Designing a minibinder against a Bacteroidota lipocalin-like protein

The target is a lipocalin-like domain-containing protein from Bacteroidota, and the sequence used here may be just one domain of it.

Target sequence: MRQFLKYNKMKFKSLFAFLALAATVVSCGKKEASVSEKLVGNWTGTNNIEITITDSTGNTVIQEISAPIDFEYLADSTFTALITINESITFKFGGIAEVTDSLVKFTGTYTANSIMDMTGDLVYNEDKTVAISYRAHNPEGNVIISGKAAVNPKQ

The site centers on the target's hairpin from Glu50 to Ile65, which turns at Ser56 and Thr57. It also takes in Phe91, the region from Asn113 to Met116, and the stretch from Asn138 to Val143. The binder has 66 residues and lays one strand along the hairpin, with its second and third helices alongside.

Starting design: ESVEEKINERLKEEGYPTKVRVEIPTEEDDLREVLKEIEEFIKKYEDQLPSSFKIVLEVIEEYLNQ

Structure prediction before any mutation:
């Protein structure tokens, strides 16, 4: 029985120290949600889009579009967005965000007619809105899609 | 009615919630030659542009065939 008592005494002391440590951690962790945690969810709003093509002599055609956007941000910092142009046409983008303090930068792809590389930023505002800013371009850099969206939590 | 205005009228008729601007940096250039260059350039990248640019091409081609 001596080994049994020694085992129980050691387990009891370890368990007590573990519980005290866990309680300390919980007490020190007064939680404000991180920006990454606050971004998780479904968002809806308006996306203002500018599509630019520029020829070699500087002649430029600029198309401006304002359209509904649905934006989903996941716990793994991946996201997707659907932009409804009309009944037949949608644009979409998706990618991965990198959060550093309050700064949220992202990379991914943008699909309108073809797939383009995209970068951008997210800003989580105090009023629980998210500002999205992005730029996508073709390999030659003479077709540019840029956009800004303001989104709110989807009800 | 300018080419830009014609483009925008046609885009509205086709149900695009969009506006187009055409910026030509040299005012002394021949408008027909500039529009030919723009048309050729848009056609070159047509598969990378939204389908609304087909409307831009159609209006430019109509102007050039007058």
């Amino acid at each position: 029985m001596r080994q049994f008592l020694k085992y129980n005494k050691m387990k009891f002391k370890s368990l007590f120290a573990f519980l005290a440590l866990a309680a300390t951690v919980v007490s020190c962790g007064k939680k404000e949600a991180s920006v990454s945690e606050k971004l998780v969810g479904n968002w809806t709003g308006t996306n203002n889009i500018e599509i630019t093509i520029t020829d070699s002599t500087g002649n430029t055609v600029i198309q401006e579009i304002s359209a509904p956007i649905d934006f989903e941000y996941l716990a793994d910092s991946t996201f997707t967005a659907l932009i409804t142009i009309n009944e037949s046409i949608t644009f979409k983008f998706g990618g991965i965000a990198e959060v550093t303090d309050s700064l949220v930068k992202f990379t991914g792809t943008y699909t309108a007619n073809s797939i383009m590389d995209m970068t951008g930023d997210l800003v989580y505002n105090e009023d629980k809105t998210v500002a999205i800013s992005y730029r996508a371009h073709n390999p030659e850099g003479n077709v540019i899609i840029s956009g800004k969206a303001a989104v709110n939590p989807k009800q | 009615e300018s080419v830009e205005e014609k483009i925008n009228e046609r885009l509205k008729e086709e149900g695009y919630p969009t506006k187009v601007r055409v910026e030509i940096p040299t005012e002394e250039d021949d408008l027909r030659e500039v529009l030919k260059e723009i048309e050729e350039f848009i056609k070159k990248y047509e598969d990378q542009l939204p389908s609304s640019f087909k409307i831009v091409l159609e209006v430019i081609e109509e102007y050039l065939n007058q």

All structures and effects described here come from computer prediction, and none is measured. Each mutant is made from the best design so far, called the incumbent, and is compared with it.

1. Does predicted binding rise with lysine in place of the binder's Gln48? No, it falls sharply. Gln48, on the second helix, hydrogen bonds to the target's Asn138. With lysine, the model cannot place the binder reliably, so there are no new contacts to inspect. A long, charged side chain may be a poor substitute for a neutral amide here. The starting design remains the incumbent.

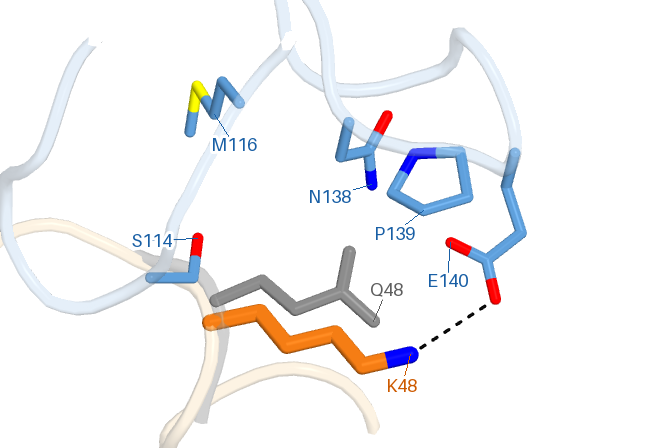
Lysine in place of Gln48 near the target's Ser114, Met116 and Asn138, with the old side chain in gray, the new one in orange and target residues in blue. Here and below, any dashes link polar atoms that lie close in one sampled model; the text follows the consensus of the predictions, so the two can differ.

2. Which direction does modelled binding move with lysine in place of the binder's Tyr45? Downward. From the second helix, the tyrosine lies against the target's Ile53, Glu140, Asn142 and Val143 and hydrogen bonds to Asn142. Lysine still reaches Val143 and forms a salt bridge with Glu140, but gives up the rest. The charge pair apparently cannot replace the surface a broad ring covers, and Tyr45 stays.

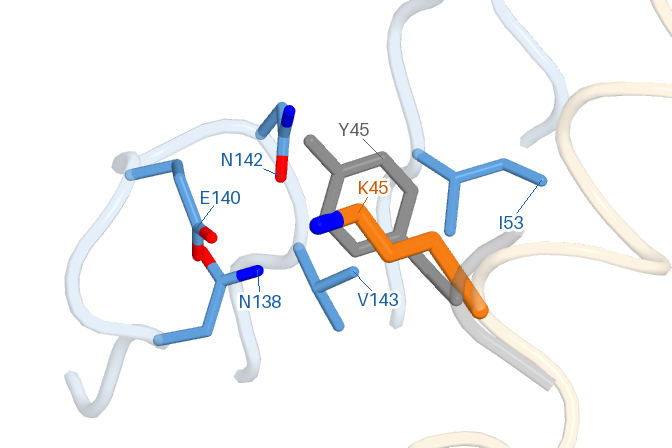
Lysine in place of Tyr45, with the target's Ile53, Glu140, Asn142 and Val143.

3. Would leucine in place of the binder's Phe53 make a better or a worse predicted binder? A much worse one. This phenylalanine, on the third helix, rests on the target's Ile51, Ile53, Val61 and Gln63, and the mutant yields no trustworthy arrangement of the complex. Leucine is also hydrophobic, so the likely shortfall is in size and shape. The change is dropped.

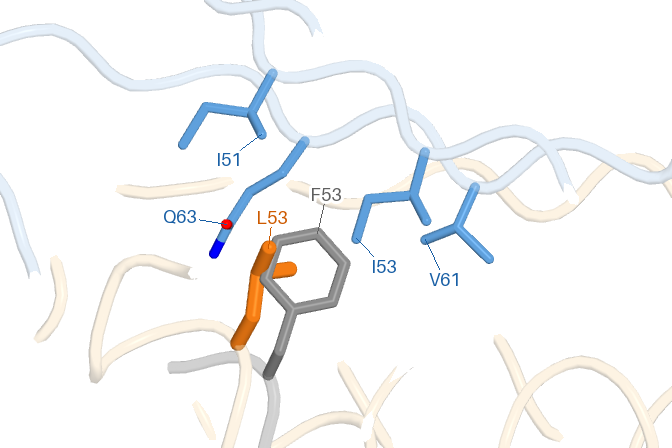
Leucine in place of Phe53, with the target's Ile51, Ile53, Val61 and Gln63.

4. Is binding expected to rise with glycine in place of the binder's Asp47? No, it falls. Asp47, late in the second helix, hydrogen bonds through its backbone to the target's Asn113, which glycine only grazes. The binder's Tyr16 also leaves the target's Ile89, and its Phe53 leaves Ile51. Since the lost bond belongs to the backbone, the side chain probably matters indirectly, perhaps through local shape. Asp47 is retained.

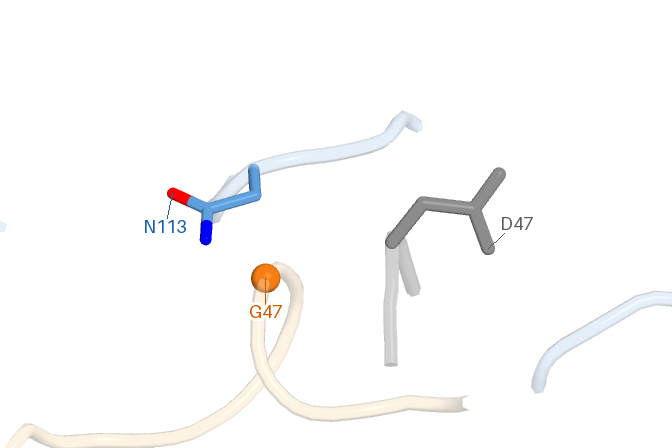
Glycine in place of Asp47, beside the target's Asn113.

5. Which way does predicted binding go with alanine in place of the binder's Glu23? Steeply downward. Glu23 sits on the binder's strand, pairing backbone to backbone with the target's Thr60 and leaning on Ile62. Alanine preserves the pairing but no longer rests on Ile62. That is the visible difference, though one mutant cannot show that it causes the drop, since the negative charge goes too. Glu23 stays.

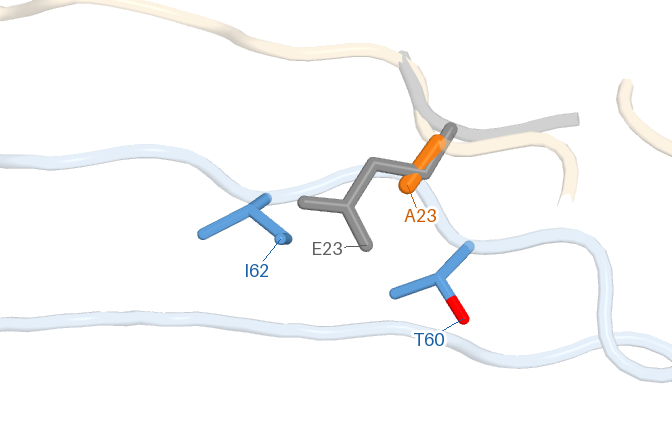
Alanine in place of Glu23, with the target's Thr60 and Ile62.

6. Does leucine in place of the binder's Glu46 give a better or a worse binder in the model? A better one. Both residues, on the second helix, make only glancing contact with the target's Asn113. Elsewhere, the binder's Arg21 gains a salt bridge with the target's Glu50. Local contacts do not explain the gain; leucine favors helices and may help settle the binder's own structure. This mutant becomes the incumbent.

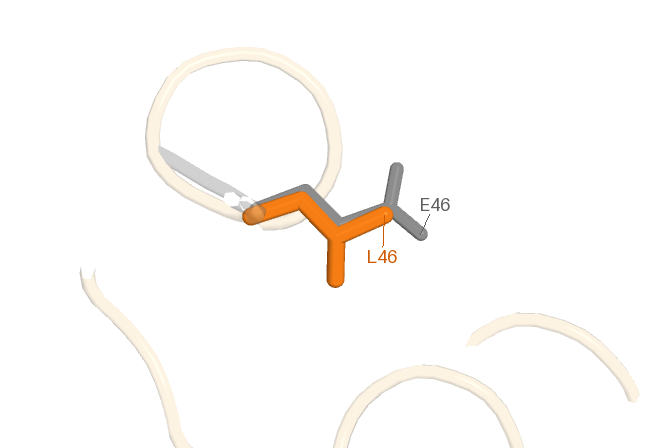
Leucine in place of Glu46, with no target residue close enough to be drawn.

7. With Leu46 now present, does computed binding rise with lysine in place of the binder's Gln48? No, it drops a long way. The incumbent's glutamine still hydrogen bonds to the target's Asn138, and lysine again leaves the binder's position uncertain. The nearby leucine evidently does not make room for this change, which is discarded.

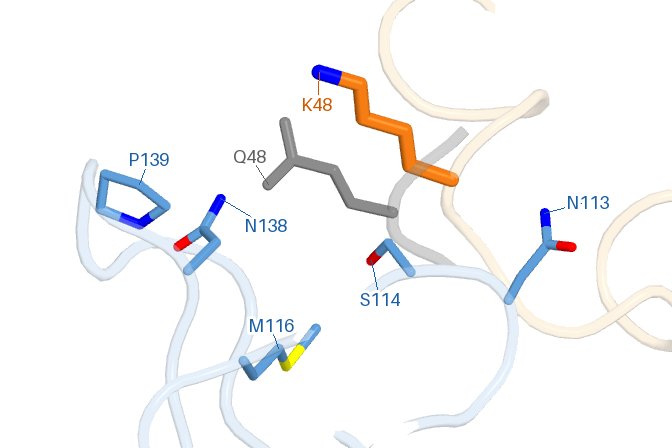
Lysine in place of Gln48, with the target's Asn113, Ser114, Met116 and Asn138.

8. In which direction does expected binding move with arginine in place of the binder's Glu37? Downward. In the incumbent, this second-helix glutamate sits against the target's Asp55, a like charge, while hydrogen bonding to Ser56 and Thr57. Arginine forms no salt bridge and merely brushes Asp55, Thr57 and Asn59. The binder's Phe41 gains contact with the target's Asn142, but its Arg21 loses the bridge to Glu50. The hydrogen bonds seem to outweigh the repulsion, and Glu37 stays.

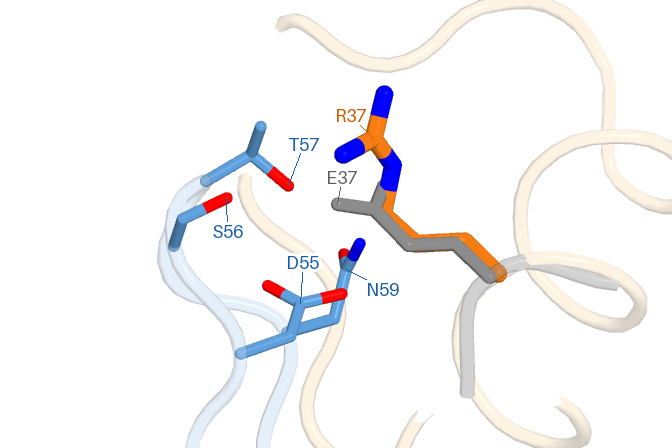
Arginine in place of Glu37, with the target's Asp55, Ser56, Thr57 and Asn59.

9. Is the modelled binder better or worse with lysine in place of its Glu37? Worse. Lysine scarcely meets the target's Asp55 and Asn59, and the bonds to Ser56 and Thr57 disappear. The binder's Phe41 and Arg21 shift as they do with arginine. A carboxylate can accept hydrogen bonds from the turn's hydroxyl groups and lysine cannot, which plausibly accounts for the loss. The incumbent stands.

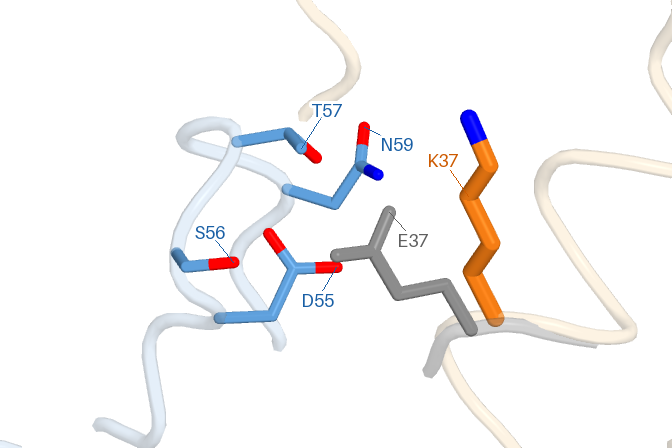
Lysine in place of Glu37, with the target's Asp55, Ser56, Thr57 and Asn59.

10. Does predicted binding rise with arginine in place of the binder's Asp47? No, it falls. The backbone hydrogen bond to the target's Asn113 fades to a light touch. The binder's Phe41 picks up the target's Asn142, while its Arg21 parts from Glu50. Glycine and arginine differ greatly yet both fare worse, suggesting that aspartate's charge or local geometry is useful. Asp47 is kept.

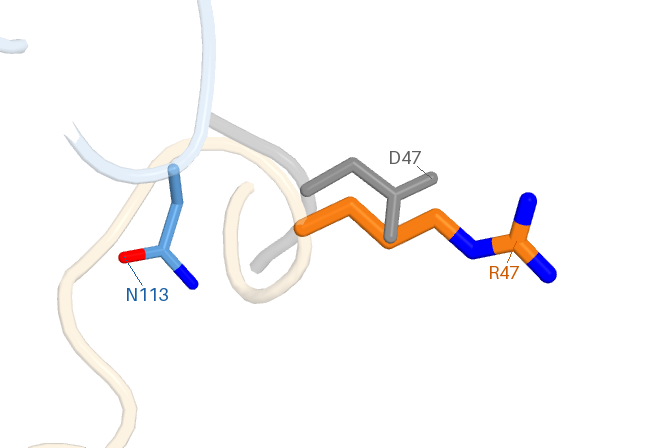
Arginine in place of Asp47, beside the target's Asn113.

11. Where does computed binding go with aspartate in place of the binder's Pro17? Upward. The proline, in the loop before the binder's strand, rests on the target's Ile85, whereas aspartate has no lasting partner on the target. The binder's Glu37 gains a hydrogen bond to the backbone of the target's Ser56. Meanwhile the binder's Tyr16, Asp47 and Pro50 lose their contacts with the target's Ile89, Asn113 and Phe91, respectively. The loop may let the binder settle toward the hairpin turn, but the contacts alone do not explain the gain. This mutant, carrying Asp17 and Leu46, is the new incumbent.

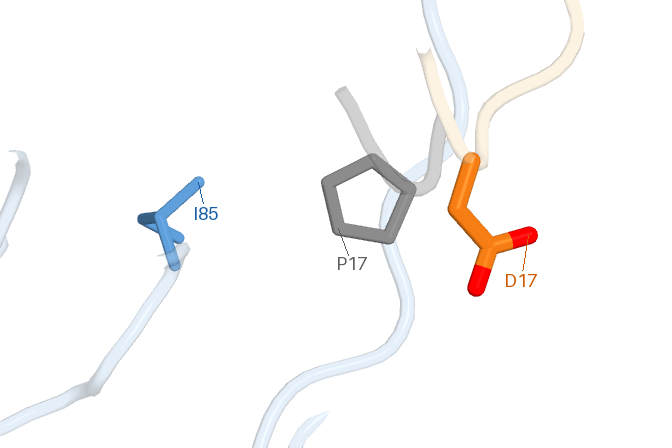
Aspartate in place of Pro17, with the target's Ile85.

12. On this incumbent, does lysine in place of the binder's Gln48 make a better or a worse predicted binder? A far worse one. Glutamine now lies against the target's Ser114 as well as bonding to Asn138, and lysine once more gives no dependable placement. The same result on each background suggests that the problem is local to this position. Gln48 remains.

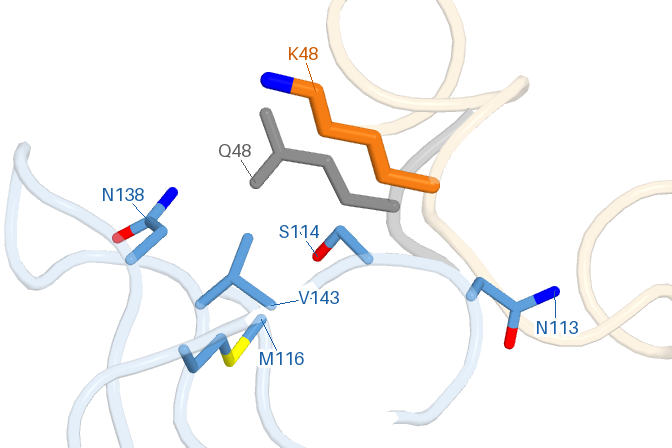
Lysine in place of Gln48, laid onto the earlier design's pose, with the target's Asn113, Ser114 and Asn138.

13. Does modelled binding rise with isoleucine in place of the binder's Glu37? No, it falls steeply. Isoleucine keeps the contact with the target's Asp55 and removes the like charge, but it cannot hydrogen bond to Ser56, its backbone or Thr57. The binder's Phe53 regains the target's Ile51, without rescuing the mutant. This supports the inference that the turn needs a polar partner more than relief from repulsion. The change is set aside.

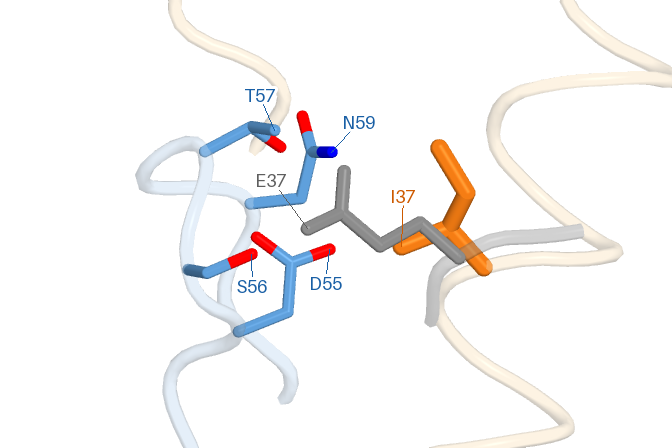
Isoleucine in place of Glu37, with the target's Asp55, Ser56, Thr57 and Asn59.

14. With Asp17 present, which direction does predicted binding take with lysine in place of the binder's Glu37? Sharply downward. Lysine only skims the target's Asp55 and Asn59 and loses the hydrogen bonds to the turn. The binder's Phe41 moves from the target's Ser56 to Ile53, its Ile42 leaves Ile53, and its Arg21 leaves Glu50. New contacts from the binder's Tyr45 to the target's Asn142, and from its Pro50 to Phe91, do not compensate. The penalty exceeds the earlier one, perhaps because Glu37 now also holds the backbone of Ser56. The incumbent is unchanged.

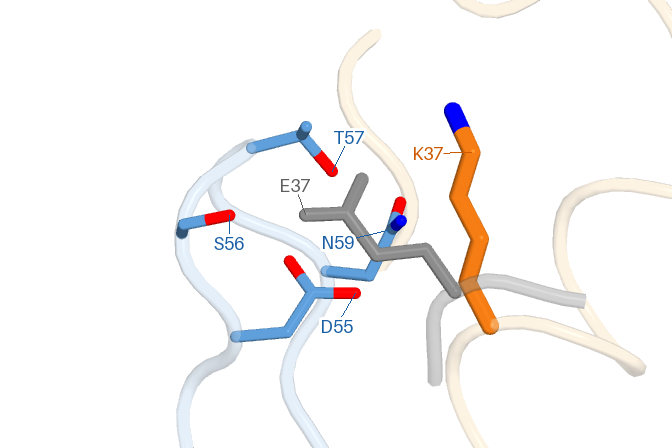
Lysine in place of Glu37 on the Asp17 design, with the target's Asp55, Ser56, Thr57 and Asn59.

15. Should we expect a better or a worse binder with asparagine in place of its Tyr45? A much worse one. The incumbent's tyrosine covers the target's Ile53, Glu140, Asn142 and Val143, even without its earlier hydrogen bond. With asparagine, the model finds no convincing way to seat the binder. Together with the lysine result, this points to the ring's bulk and nonpolar face as the useful features. Tyr45 stays.

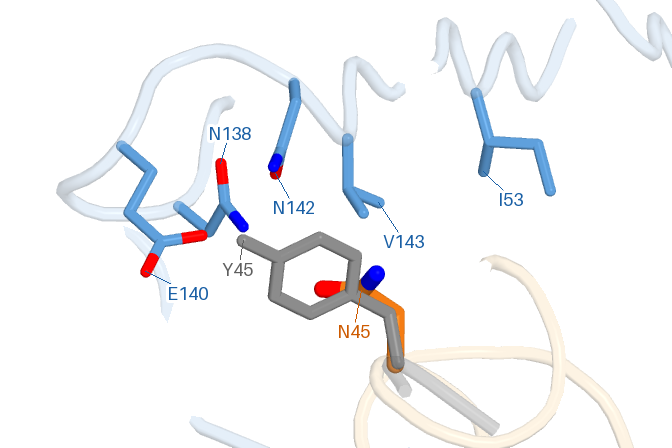
Asparagine in place of Tyr45, with the target's Ile53, Glu140, Asn142 and Val143.

16. On the present incumbent, does computed binding rise with leucine in place of the binder's Phe53? No, it falls heavily. Phenylalanine spans the target's Val61 and Gln63, but leucine holds only Gln63. The binder's Phe41 gains the target's Ile53, Thr54 and Asn142, while its Thr18, Val34 and Glu37 lose contacts with Gln63, Asn59 and the Ser56 backbone, respectively. The smaller side chain appears to unsettle the wider interface, and Phe53 is retained.

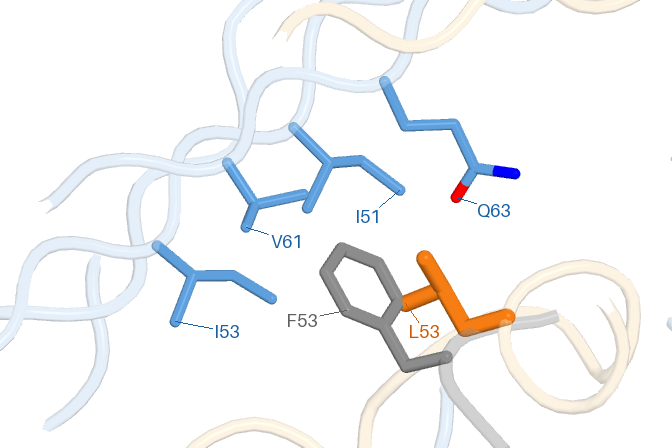
Leucine in place of Phe53 on the Asp17 design, with the target's Ile51, Ile53, Val61 and Gln63.

17. Which direction does expected binding move with arginine in place of the binder's Glu23? Far downward. Arginine keeps both the backbone pairing with the target's Thr60 and the contact with Ile62. Farther off, the binder's Tyr16 and Phe41 gain contacts, while its Thr18, Val34 and Glu37 stop resting on the target's Gln63, Asn59 and Asp55. Contact with Ile62 therefore cannot explain both this mutant and the alanine one. Both remove a negative charge, which may matter, but the local contacts leave the cause open. Glu23 stays.

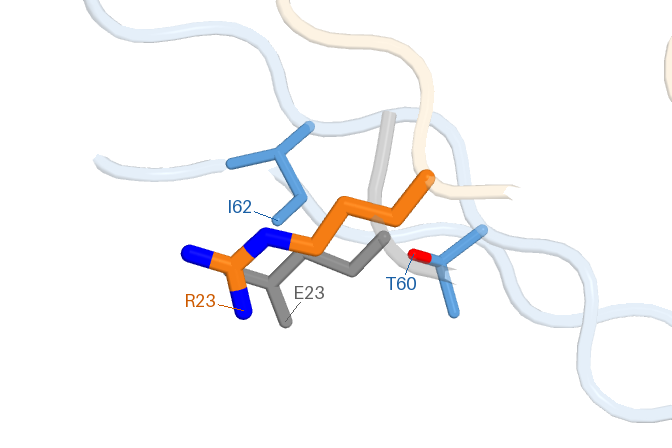
Arginine in place of Glu23, with the target's Thr60 and Ile62.

The best design overall is mutant 11, with aspartate in place of Pro17 and leucine in place of Glu46. It is predicted to bind far better than the starting design, and its interface is modelled with confidence.

Final design: ESVEEKINERLKEEGYDTKVRVEIPTEEDDLREVLKEIEEFIKKYLDQLPSSFKIVLEVIEEYLNQ

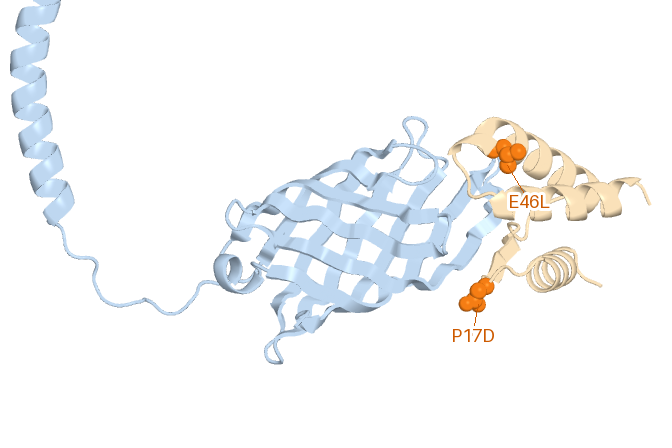
The whole final complex, with the target in pale blue, the binder in pale orange and the side chains that differ from the start as orange spheres.

For this target, the predictions favor a strand paired along the hairpin, with the binder's Lys19, Arg21 and Glu23 bonding through their backbones to the target's Glu64, Ile62 and Thr60. Arg21 adds salt bridges to the target's Glu50 and Glu64, and the binder's Thr18 and Ser52 hydrogen bond to Gln63, though these positions are not varied. Glutamate is preferred at binder position 23, for reasons that remain unclear.

On the helices, the predictions favor large aromatic side chains at binder position 45, over the target's Ile53 and Val143, and at position 53, over Val61 and Gln63. They also favor a hydrogen bond acceptor, glutamate, at position 37 facing the target's Ser56 and Thr57, and a neutral amide at position 48 facing Asn138. At the binder's margins, Asp17, Leu46 and Asp47 are preferred, probably for indirect reasons.

The changes to avoid, by these predictions, are shrinking either aromatic residue, removing the glutamate at 23 or 37, and putting lysine at 48 or glycine or arginine at 47. A nearby acid on the target is not reason enough to add a positive charge, since the side chain being replaced may offer hydrogen bonds or packing that are worth more.